# Mutating a minibinder against a halobacterial luciferase domain-containing protein

The surface covered by the binder combined histidine-rich strands, loops bearing aromatic and other hydrophobic side chains, and a few helical residues. It belonged to a luciferase domain-containing protein from Halobacteria.

Target sequence: MTTAIETTVAAWPGVAVDDHRFGGREFTLAGREFGHLHGSRQADIPFPKRVRDVVVAAGLTSKHHLYPDSGWVTKYLERGDDETAVDLLRLNYLYQVAALQRRETVDEAIVAIDVAAELDAMALPDGLRELFPLDSSTGSGSGAAAEG

The starting binder had 64 residues and met this surface with two helices and their connecting loop.

Starting sequence: QYSEEQQLFFAYELTAIYKNMSQNREEGFDPGEYTEADLNKAIEIAKEYLSEEIFEKFLKAISQ

A model of the two together, with the target as the first chain:
Amino acid sequence: MTTAIETTVAAWPGVAVDDHRFGGREFTLAGREFGHLHGSRQADIPFPKRVRDVVVAAGLTSKHHLYPDSGWVTKYLERGDDETAVDLLRLNYLYQVAALQRRETVDEAIVAIDVAAELDAMALPDGLRELFPLDSSTGSGSGAAAEG
Amino acid sequence: QYSEEQQLFFAYELTAIYKNMSQNREEGFDPGEYTEADLNKAIEIAKEYLSEEIFEKFLKAISQ
């Protein structure tokens, strides 16, 4: 049961893929799940609640079908539209990358990811980018040298 | 009423949610996002959706 979604997500740096119960595929980064698939039927994704609220409000997915007050969403997979599911998984993946970079827990491949640039390449709902724990790459004393 | 297959699926989903919330309370990126009440809510949902037999399997799964 290998899907185009799984093939894409499994290629992302640091991603481990494991068998989920009920024949699903679980995706983890540094031991923490960022989503899983149940066959070709649905993806379940454990977002931070504030991020979940934005993606649901934007109409991209729905709150979890059994536990709506959790940070989980359920993205039902329709024939021919896997792109939204990949984008949601990538969003949560990038959140976890940004959080790991702040903790100096470092696989070199993870350190190399420019989360800000990756988010800029995505068509994000308003208010979502500001929820990410992005680092300031500019030192406090040298950032103003180029102008006044 | 849900079929036995659907209930087993729900039981595994609620187990995954419970364990994820429990992990987040111990070592999550956003401390305090989940509380014991959130864990208890997962149990309440399971009791609502599952037969007595499958609910017992759920309880055993989350206690491990």
């Amino acid at each position: 049961m290998t899907t185009a979604i799984e093939t894409t997500v499994a290629a992302w740096p640091g991603v481990a893929v494991d068998d989920h119960r009920f024949g699903g595929r679980e995706f983890t980064l540094a031991g923490r799940e960022f989503g899983h698939l149940h066959g070709s039927r649905q993806a379940d994704i454990p977002f931070p609640k504030r991020v979940r609220d934005v993606v649901v409000a934007a109409g991209l997915t729905s709150k979890h079908h059994l536990y709506p007050d959790s940070g989980w969403v359920t993205k039902y997979l329709e024939r021919g539209d896997d792109e939204t599911a990949v984008d949601l998984l990538r969003l949560n993946y990038l959140y976890q990358v940004a959080a790991l970079q702040r903790r100096e827990t470092v696989d070199e491949a993870i350190v190399a990811i420019d989360v800000a640039a990756e988010l800029d390449a995505m068509a994000l709902p308003d208010g979502l980018r500001e929820l990410f724990p992005l680092d300031s790459s500019t030192g406090s004393g040298s950032g103003a040298a180029a102008e006044g | 009423q849900y079929s036995e297959e659907q209930q087993l699926f729900f039981a595994y989903e609620l187990t995954a949610i419970y364990k994820n919330m429990s992990q987040n309370r111990e070592e999550g990126f956003d401390p305090g996002e989940y509380t014991e009440a959130d864990l208890n809510k997962a149990i309440e949902i399971a009791k609502e959706y599952l037969s007595e037999e499958i609910f017992e399997k759920f309880l055993k799964a989350i206690s491990q």

Structures were computed, and each mutation's effect was inferred from how a model rated the interface, so nothing was measured. Each variant was made from, and compared with, the best design so far, called the parent. Mutations were always in the binder.

## 1. Phe9, Thr15 and Ala16

Three first-helix mutations came together: phenylalanine 9 to asparagine, threonine 15 to valine and alanine 16 to asparagine. Phe9 had rested against target Phe22 and His38, Thr15 had no consistent contact, and Ala16 grazed target Trp72.

By the model, this variant was far less likely to bind, and it could not be placed reliably. Losing aromatic packing may have contributed, but no mutation was isolated.

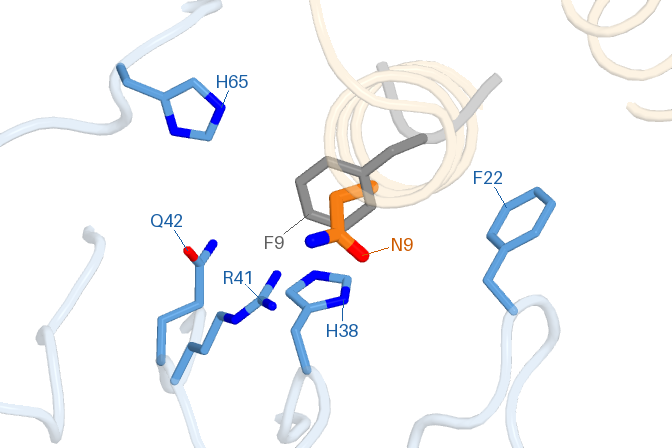
Phenylalanine 9 to asparagine near target Phe22, His38 and His65, with the old side chain gray, the new one orange and target residues blue. The close-ups each come from a single predicted structure, whose polar contacts are dashed; a bond that most other predictions lack is treated as absent in the text.

## 2. Leu14, Glu27 and Ile45

This variant combined leucine 14 to aspartate, glutamate 27 to aspartate and isoleucine 45 to threonine. Leu14 had touched target Leu66, second-helix Ile45 met target Tyr67, and Glu27 brushed target Arg32 and Arg103.

The combination was predicted to be severely damaging, leaving no dependable binding arrangement. Making two hydrophobic contact residues polar was a plausible cause.

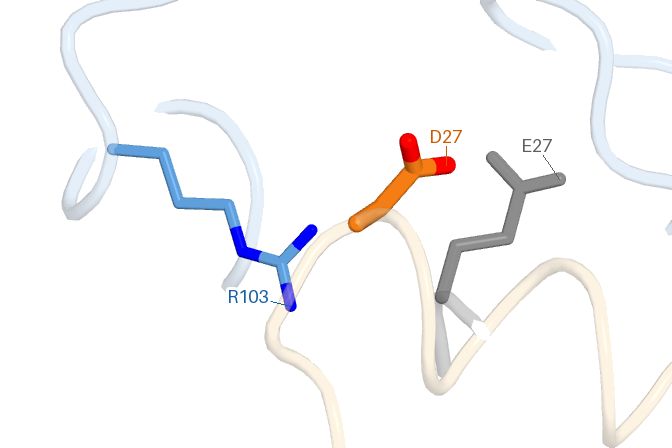
Glutamate 27 to aspartate, overlaid on the parent's pose, near target Arg103.

## 3. Tyr34

In the loop, tyrosine 34 to histidine replaced a ring that lay against target Lys49 and hydrogen-bonded to the backbone of target Gly71.

The modelled interaction got stronger, and this became the parent. His34 only skimmed target Lys49 and Ser70, while binder Glu33 gained contact with target Pro48. The smaller ring perhaps let the loop settle better.

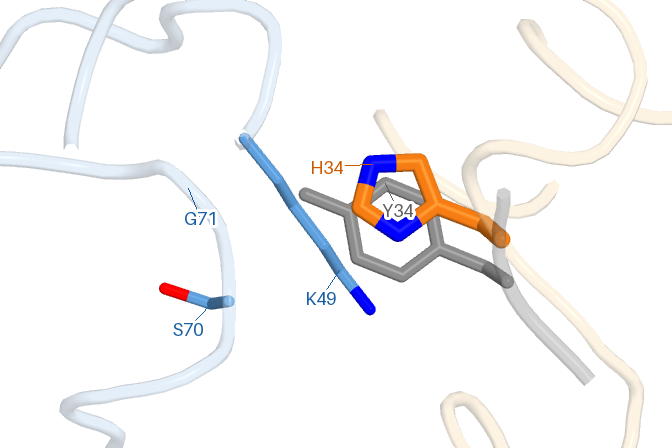
Tyrosine 34 to histidine beside target Lys49, Ser70 and Gly71.

## 4. Pro31

Proline 31 to aspartate altered a loop residue without a lasting target contact.

The mutation was predicted to be tolerated but was not kept. Asp31 also stayed clear of the target, probably explaining the indifference despite small contact changes elsewhere.

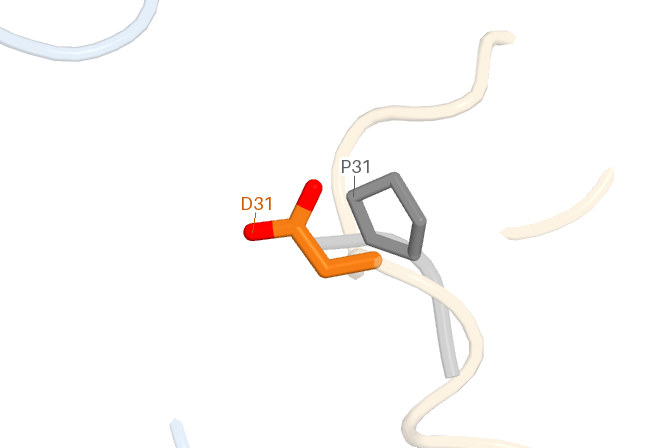
Proline 31 to aspartate, with no target residue close enough to draw.

## 5. Glu33

Glutamate 33 to asparagine removed a charge from the loop. Glu33 had touched target Pro48 and Lys49, hydrogen-bonding with the latter.

The variant scored level with the parent, which stayed. Asn33 lost the hydrogen bonds but still touched Lys49, apparently enough in this background.

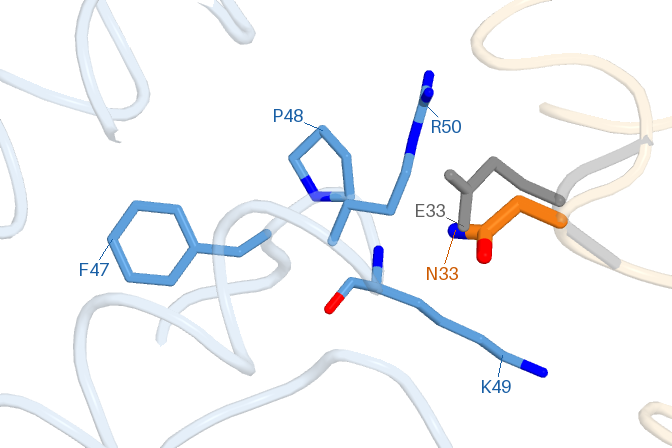
Glutamate 33 to asparagine beside target Pro48 and Lys49.

## 6. Leu14

Leucine 14 to alanine trimmed the side chain resting on target Leu66.

This was expected to reduce affinity sharply. Ala14 met target Tyr67 instead, while binder Met21 and Lys41 lost their packing against that ring. Leucine's bulk probably held both helices in register over this hydrophobic loop.

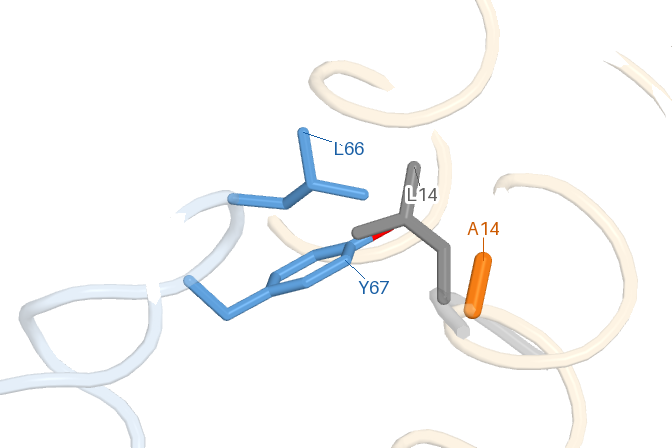
Leucine 14 to alanine beside target Leu66 and Tyr67.

## 7. Glu13

Glutamate 13 to tryptophan replaced a first-helix residue that hydrogen-bonded to target His64 and His65, touched Leu66 and sat near the like-charged Asp44.

The modelled interaction got much weaker. Trp13 pressed against target Asp44, His64 and Trp72 without those hydrogen bonds. Bonding to histidines seemed to matter more than relieving charge repulsion.

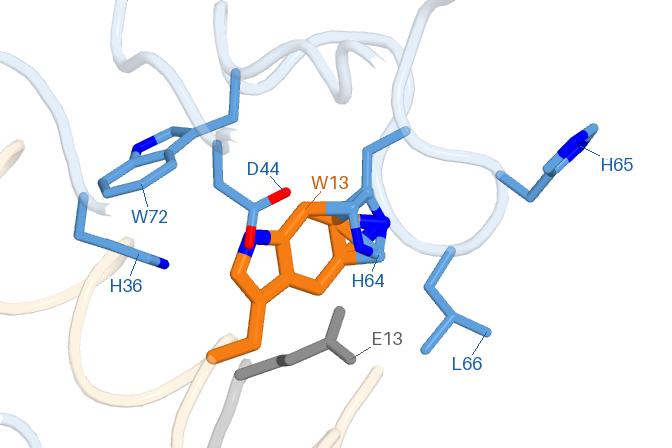
Glutamate 13 to tryptophan among target Asp44, His64, His65 and Trp72.

## 8. Glu33

Glutamate 33 to lysine reversed the charge of the residue touching target Pro48 and Lys49.

The variant scored below the parent. Lys33 kept no stable contact, plausibly because target Lys49 repelled it.

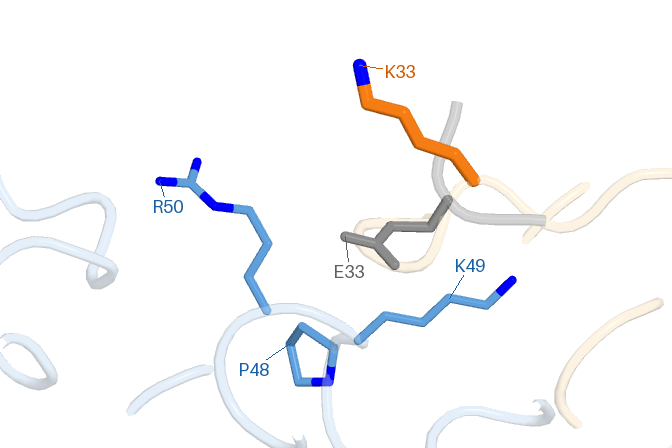
Glutamate 33 to lysine near target Pro48, Lys49 and Arg50.

## 9. Glu13

Glutamate 13 to threonine put a short, neutral residue where glutamate had bonded to target His64 and His65.

Binding became less likely, by the model. Thr13 retained only target Leu66, and binder Phe10 lost target His65. Threonine was probably too short to bond with the histidines.

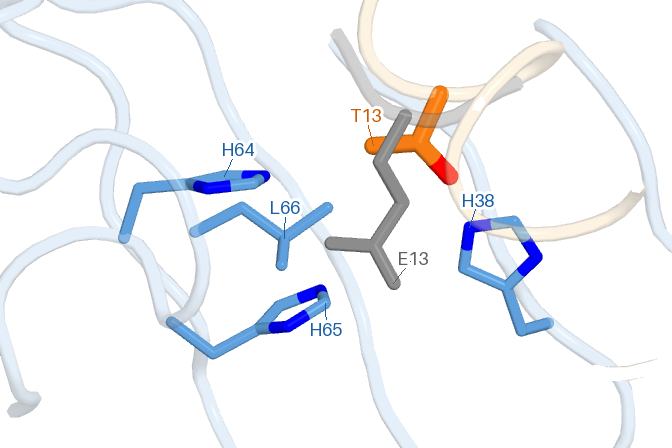
Glutamate 13 to threonine near target His64, His65 and Leu66.

## 10. Leu8

Leucine 8 to glutamate changed an early first-helix residue that leaned on target Phe22.

The mutation was predicted to be advantageous and was carried forward. Glu8 still touched Phe22, so the contacts did not explain the gain. A polar residue may have suited this edge of the interface.

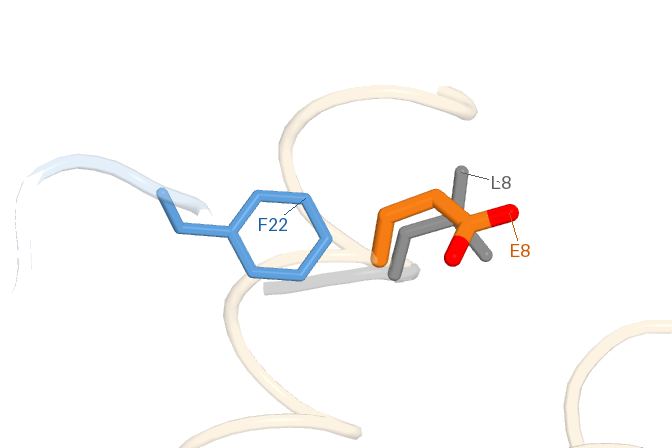
Leucine 8 to glutamate beside target Phe22.

## 11. Phe9, Glu27 and Ala42

Phenylalanine 9 to tyrosine accompanied glutamate 27 to leucine and alanine 42 to lysine. Phe9 had touched target His38, Glu27 formed a salt bridge with target Arg32, and second-helix Ala42 sat against target Tyr67.

The variant scored far below the parent, and the binder shifted. Tyr9 hydrogen-bonded to target His65, Leu27 merely touched Arg32, and Lys42 paired with target Asp69. Binder Leu14 left target Leu66, and binder Met21 left Tyr67. The new polar contacts apparently could not offset the disturbed packing and lost salt bridge.

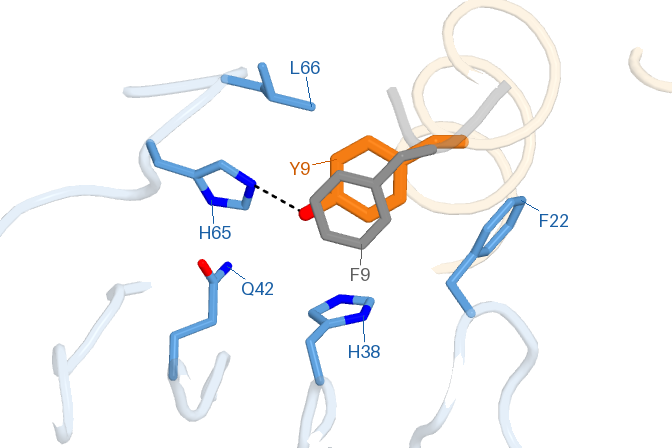
Phenylalanine 9 to tyrosine near target Phe22, His38, His65 and Leu66.

## 12. Phe9

Phenylalanine 9 to tyrosine, now alone, added a hydroxyl to the ring touching target His38.

Predicted affinity was essentially unchanged, and the parent stayed. Tyr9 contacted target Phe22, His38 and His65 and hydrogen-bonded to Gln42 and His65, without net benefit. The previous loss therefore probably involved position 27, position 42 or both.

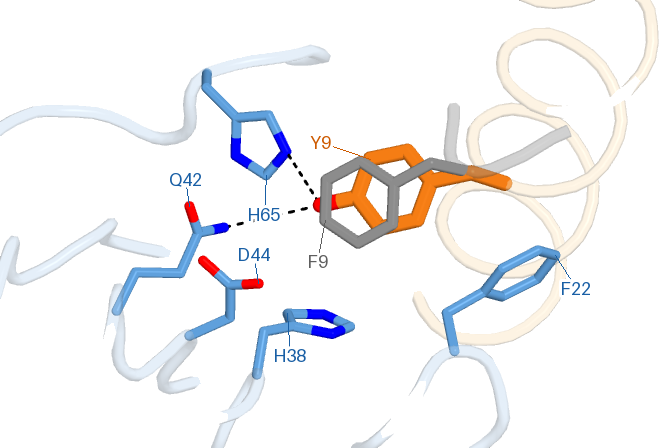
Phenylalanine 9 to tyrosine among target Phe22, His38, Gln42 and His65.

## 13. Ala16

Alanine 16 to serine modified a residue that only grazed target His36 and Trp72.

This was predicted to be neutral and was not retained. Ser16 brushed target His20, and binder Glu13 gained a hydrogen bond to that histidine. Either small side chain seemed to fit.

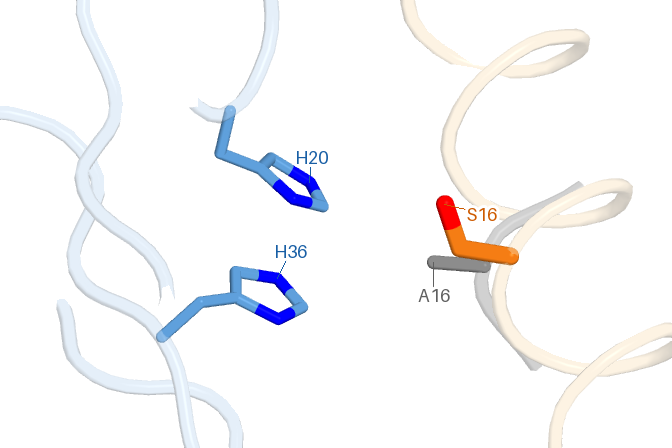
Alanine 16 to serine near target His20 and His36.

## 14. Phe9, Ala16 and Glu33

Phenylalanine 9 to tyrosine and alanine 16 to serine were joined by glutamate 33 to aspartate. The old residues had met target His38, skimmed His36 and Trp72, and engaged Pro48 and Lys49, respectively.

Together they were expected to enhance affinity, and all three entered the parent. Tyr9 hydrogen-bonded to target His65, Ser16 remained peripheral, and Asp33 bonded to the backbone of Lys49. Binder Tyr12, Glu13 and Asp30 gained contacts with target Arg21, His20 and Pro48, respectively. Aspartate was never introduced alone, so the gain could have come from it or from the combination.

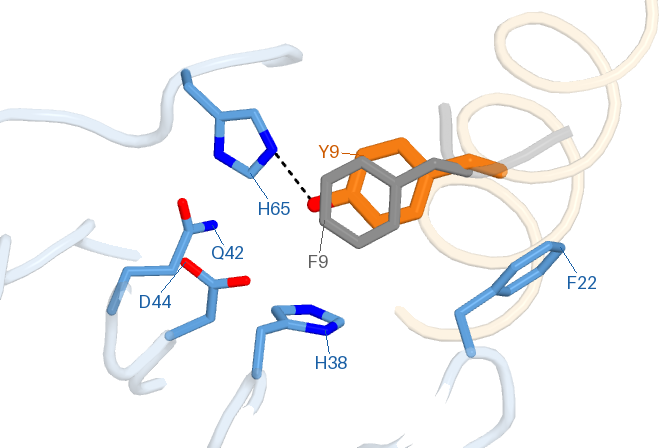
Phenylalanine 9 to tyrosine beside target Phe22, His38 and His65.

## 15. Asn20

Asparagine 20 to aspartate placed a charge on a first-helix residue lying against target Trp72.

The modelled interaction weakened. Asp20 hydrogen-bonded to Trp72 and formed a salt bridge with target Arg32, but binder Glu27 lost its own bridge to Arg32, and binder Gln23 lost its bond to target Gly31. The new carboxylate probably competed with an existing network.

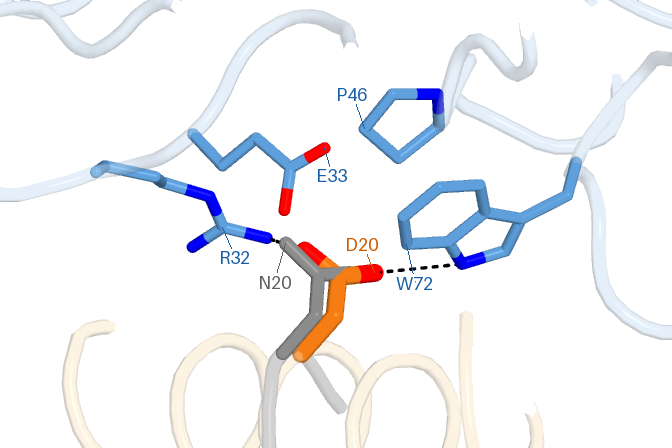
Asparagine 20 to aspartate near target Arg32 and Trp72.

## 16. Glu8

Glutamate 8 to asparagine removed the charge beside target Phe22.

The variant scored about the same and was not adopted. Asn8 kept the contact, suggesting that a negative charge was unnecessary here.

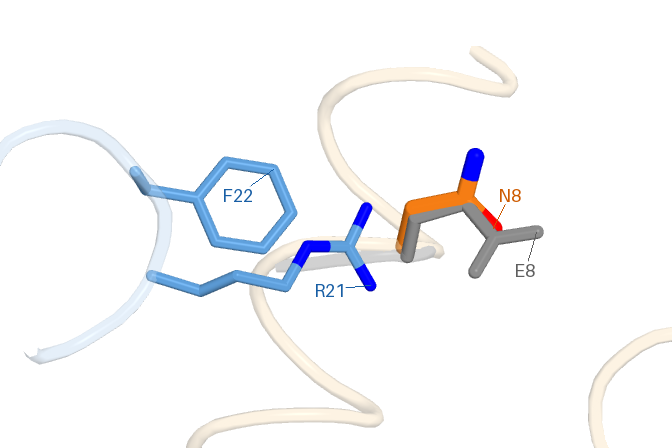
Glutamate 8 to asparagine near target Arg21 and Phe22.

## 17. Asp33

Aspartate 33 to asparagine neutralized the loop residue bonded to the backbone of target Lys49.

The model made binding much less likely. Asn33 lost steady contact, and binder Asp30 lost its hydrogen bond to target Tyr95. Asparagine had been tolerated in place of glutamate in an earlier parent, so any need for the charge seemed to depend on the surrounding sequence.

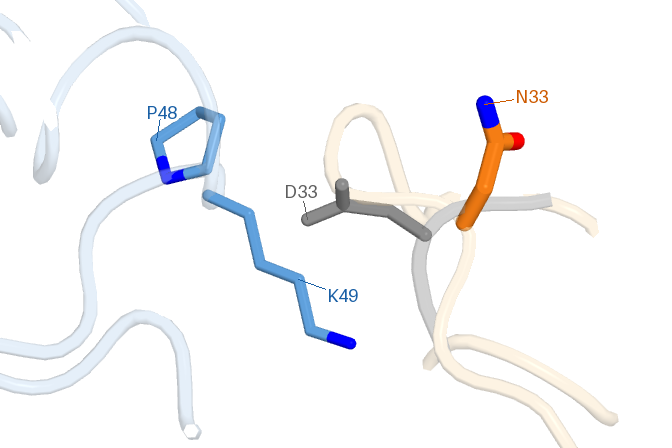
Aspartate 33 to asparagine near target Pro48 and Lys49.

## 18. Glu8

Glutamate 8 to proline changed the helical residue touching target Phe22.

The mutation was predicted to be damaging. Pro8 preserved the contact, but proline lacks a backbone amide hydrogen and may have strained the helix.

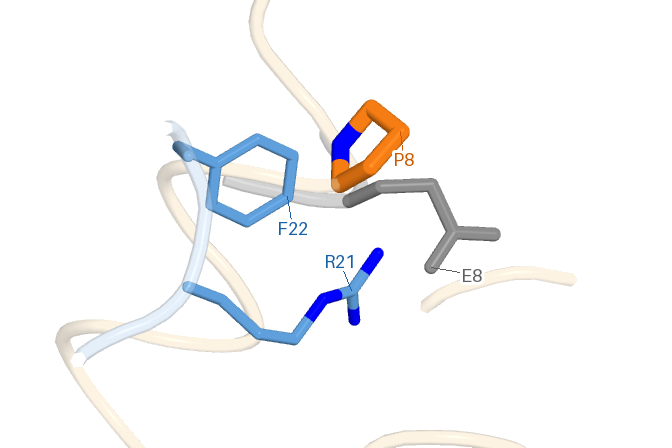
Glutamate 8 to proline near target Arg21 and Phe22.

## 19. Glu8

Glutamate 8 to valine set a branched, hydrophobic side chain against target Phe22.

This variant scored below the parent, although Val8 also touched Phe22. Contacts again offered no explanation, but polar glutamate and asparagine had fared better here than nonpolar leucine, proline and valine.

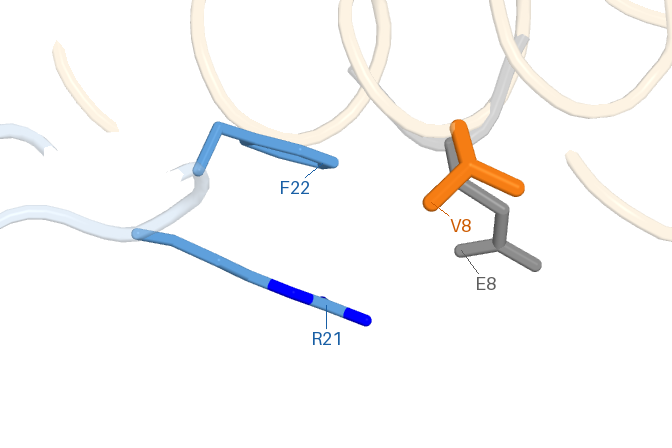
Glutamate 8 to valine near target Arg21 and Phe22.

## What the target wanted

Variant 14 was the best overall, carrying Glu8, Tyr9, Ser16, Asp33 and His34. It scored far above the starting design, with a confidently predicted interface.

Final sequence: QYSEEQQEYFAYELTSIYKNMSQNREEGFDPGDHTEADLNKAIEIAKEYLSEEIFEKFLKAISQ

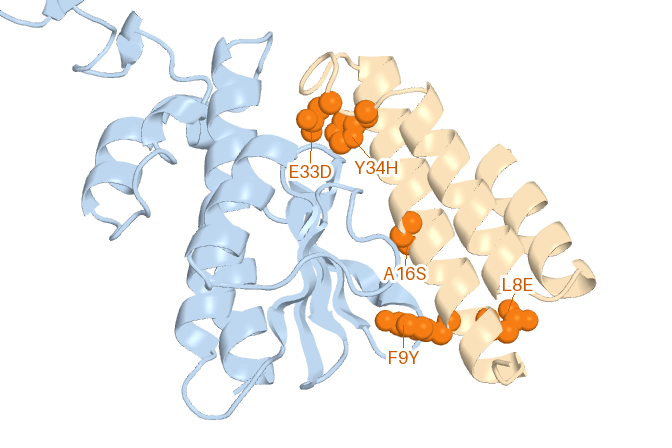
The final complex, with the target pale blue, the binder pale orange and side chains differing from the start as orange spheres.

The predictions favored hydrophobic cover over target Leu66 and Tyr67, especially from binder Leu14. Binder Phe10, Ile17, Met21, Ile45 and Tyr49 also contributed contacts there, though none was tested alone. Among the target's histidines, the model preferred the long, hydrogen-bonding Glu13 and accepted either phenylalanine or tyrosine at binder position 9.

Elsewhere on the binder, it favored a polar residue at 8, accepted alanine or serine at 16, and preferred histidine to tyrosine at 34. Asp33 suited target Lys49 in the final design, while neutral Asn20 left Glu27 paired with target Arg32.

The predictions argued against shrinking Leu14, putting tryptophan or threonine at 13, adding an acid at 20, placing lysine at 33 or neutralizing Asp33, and using proline or valine at 8. New salt bridges offered no predicted advantage when established contacts were lost alongside them.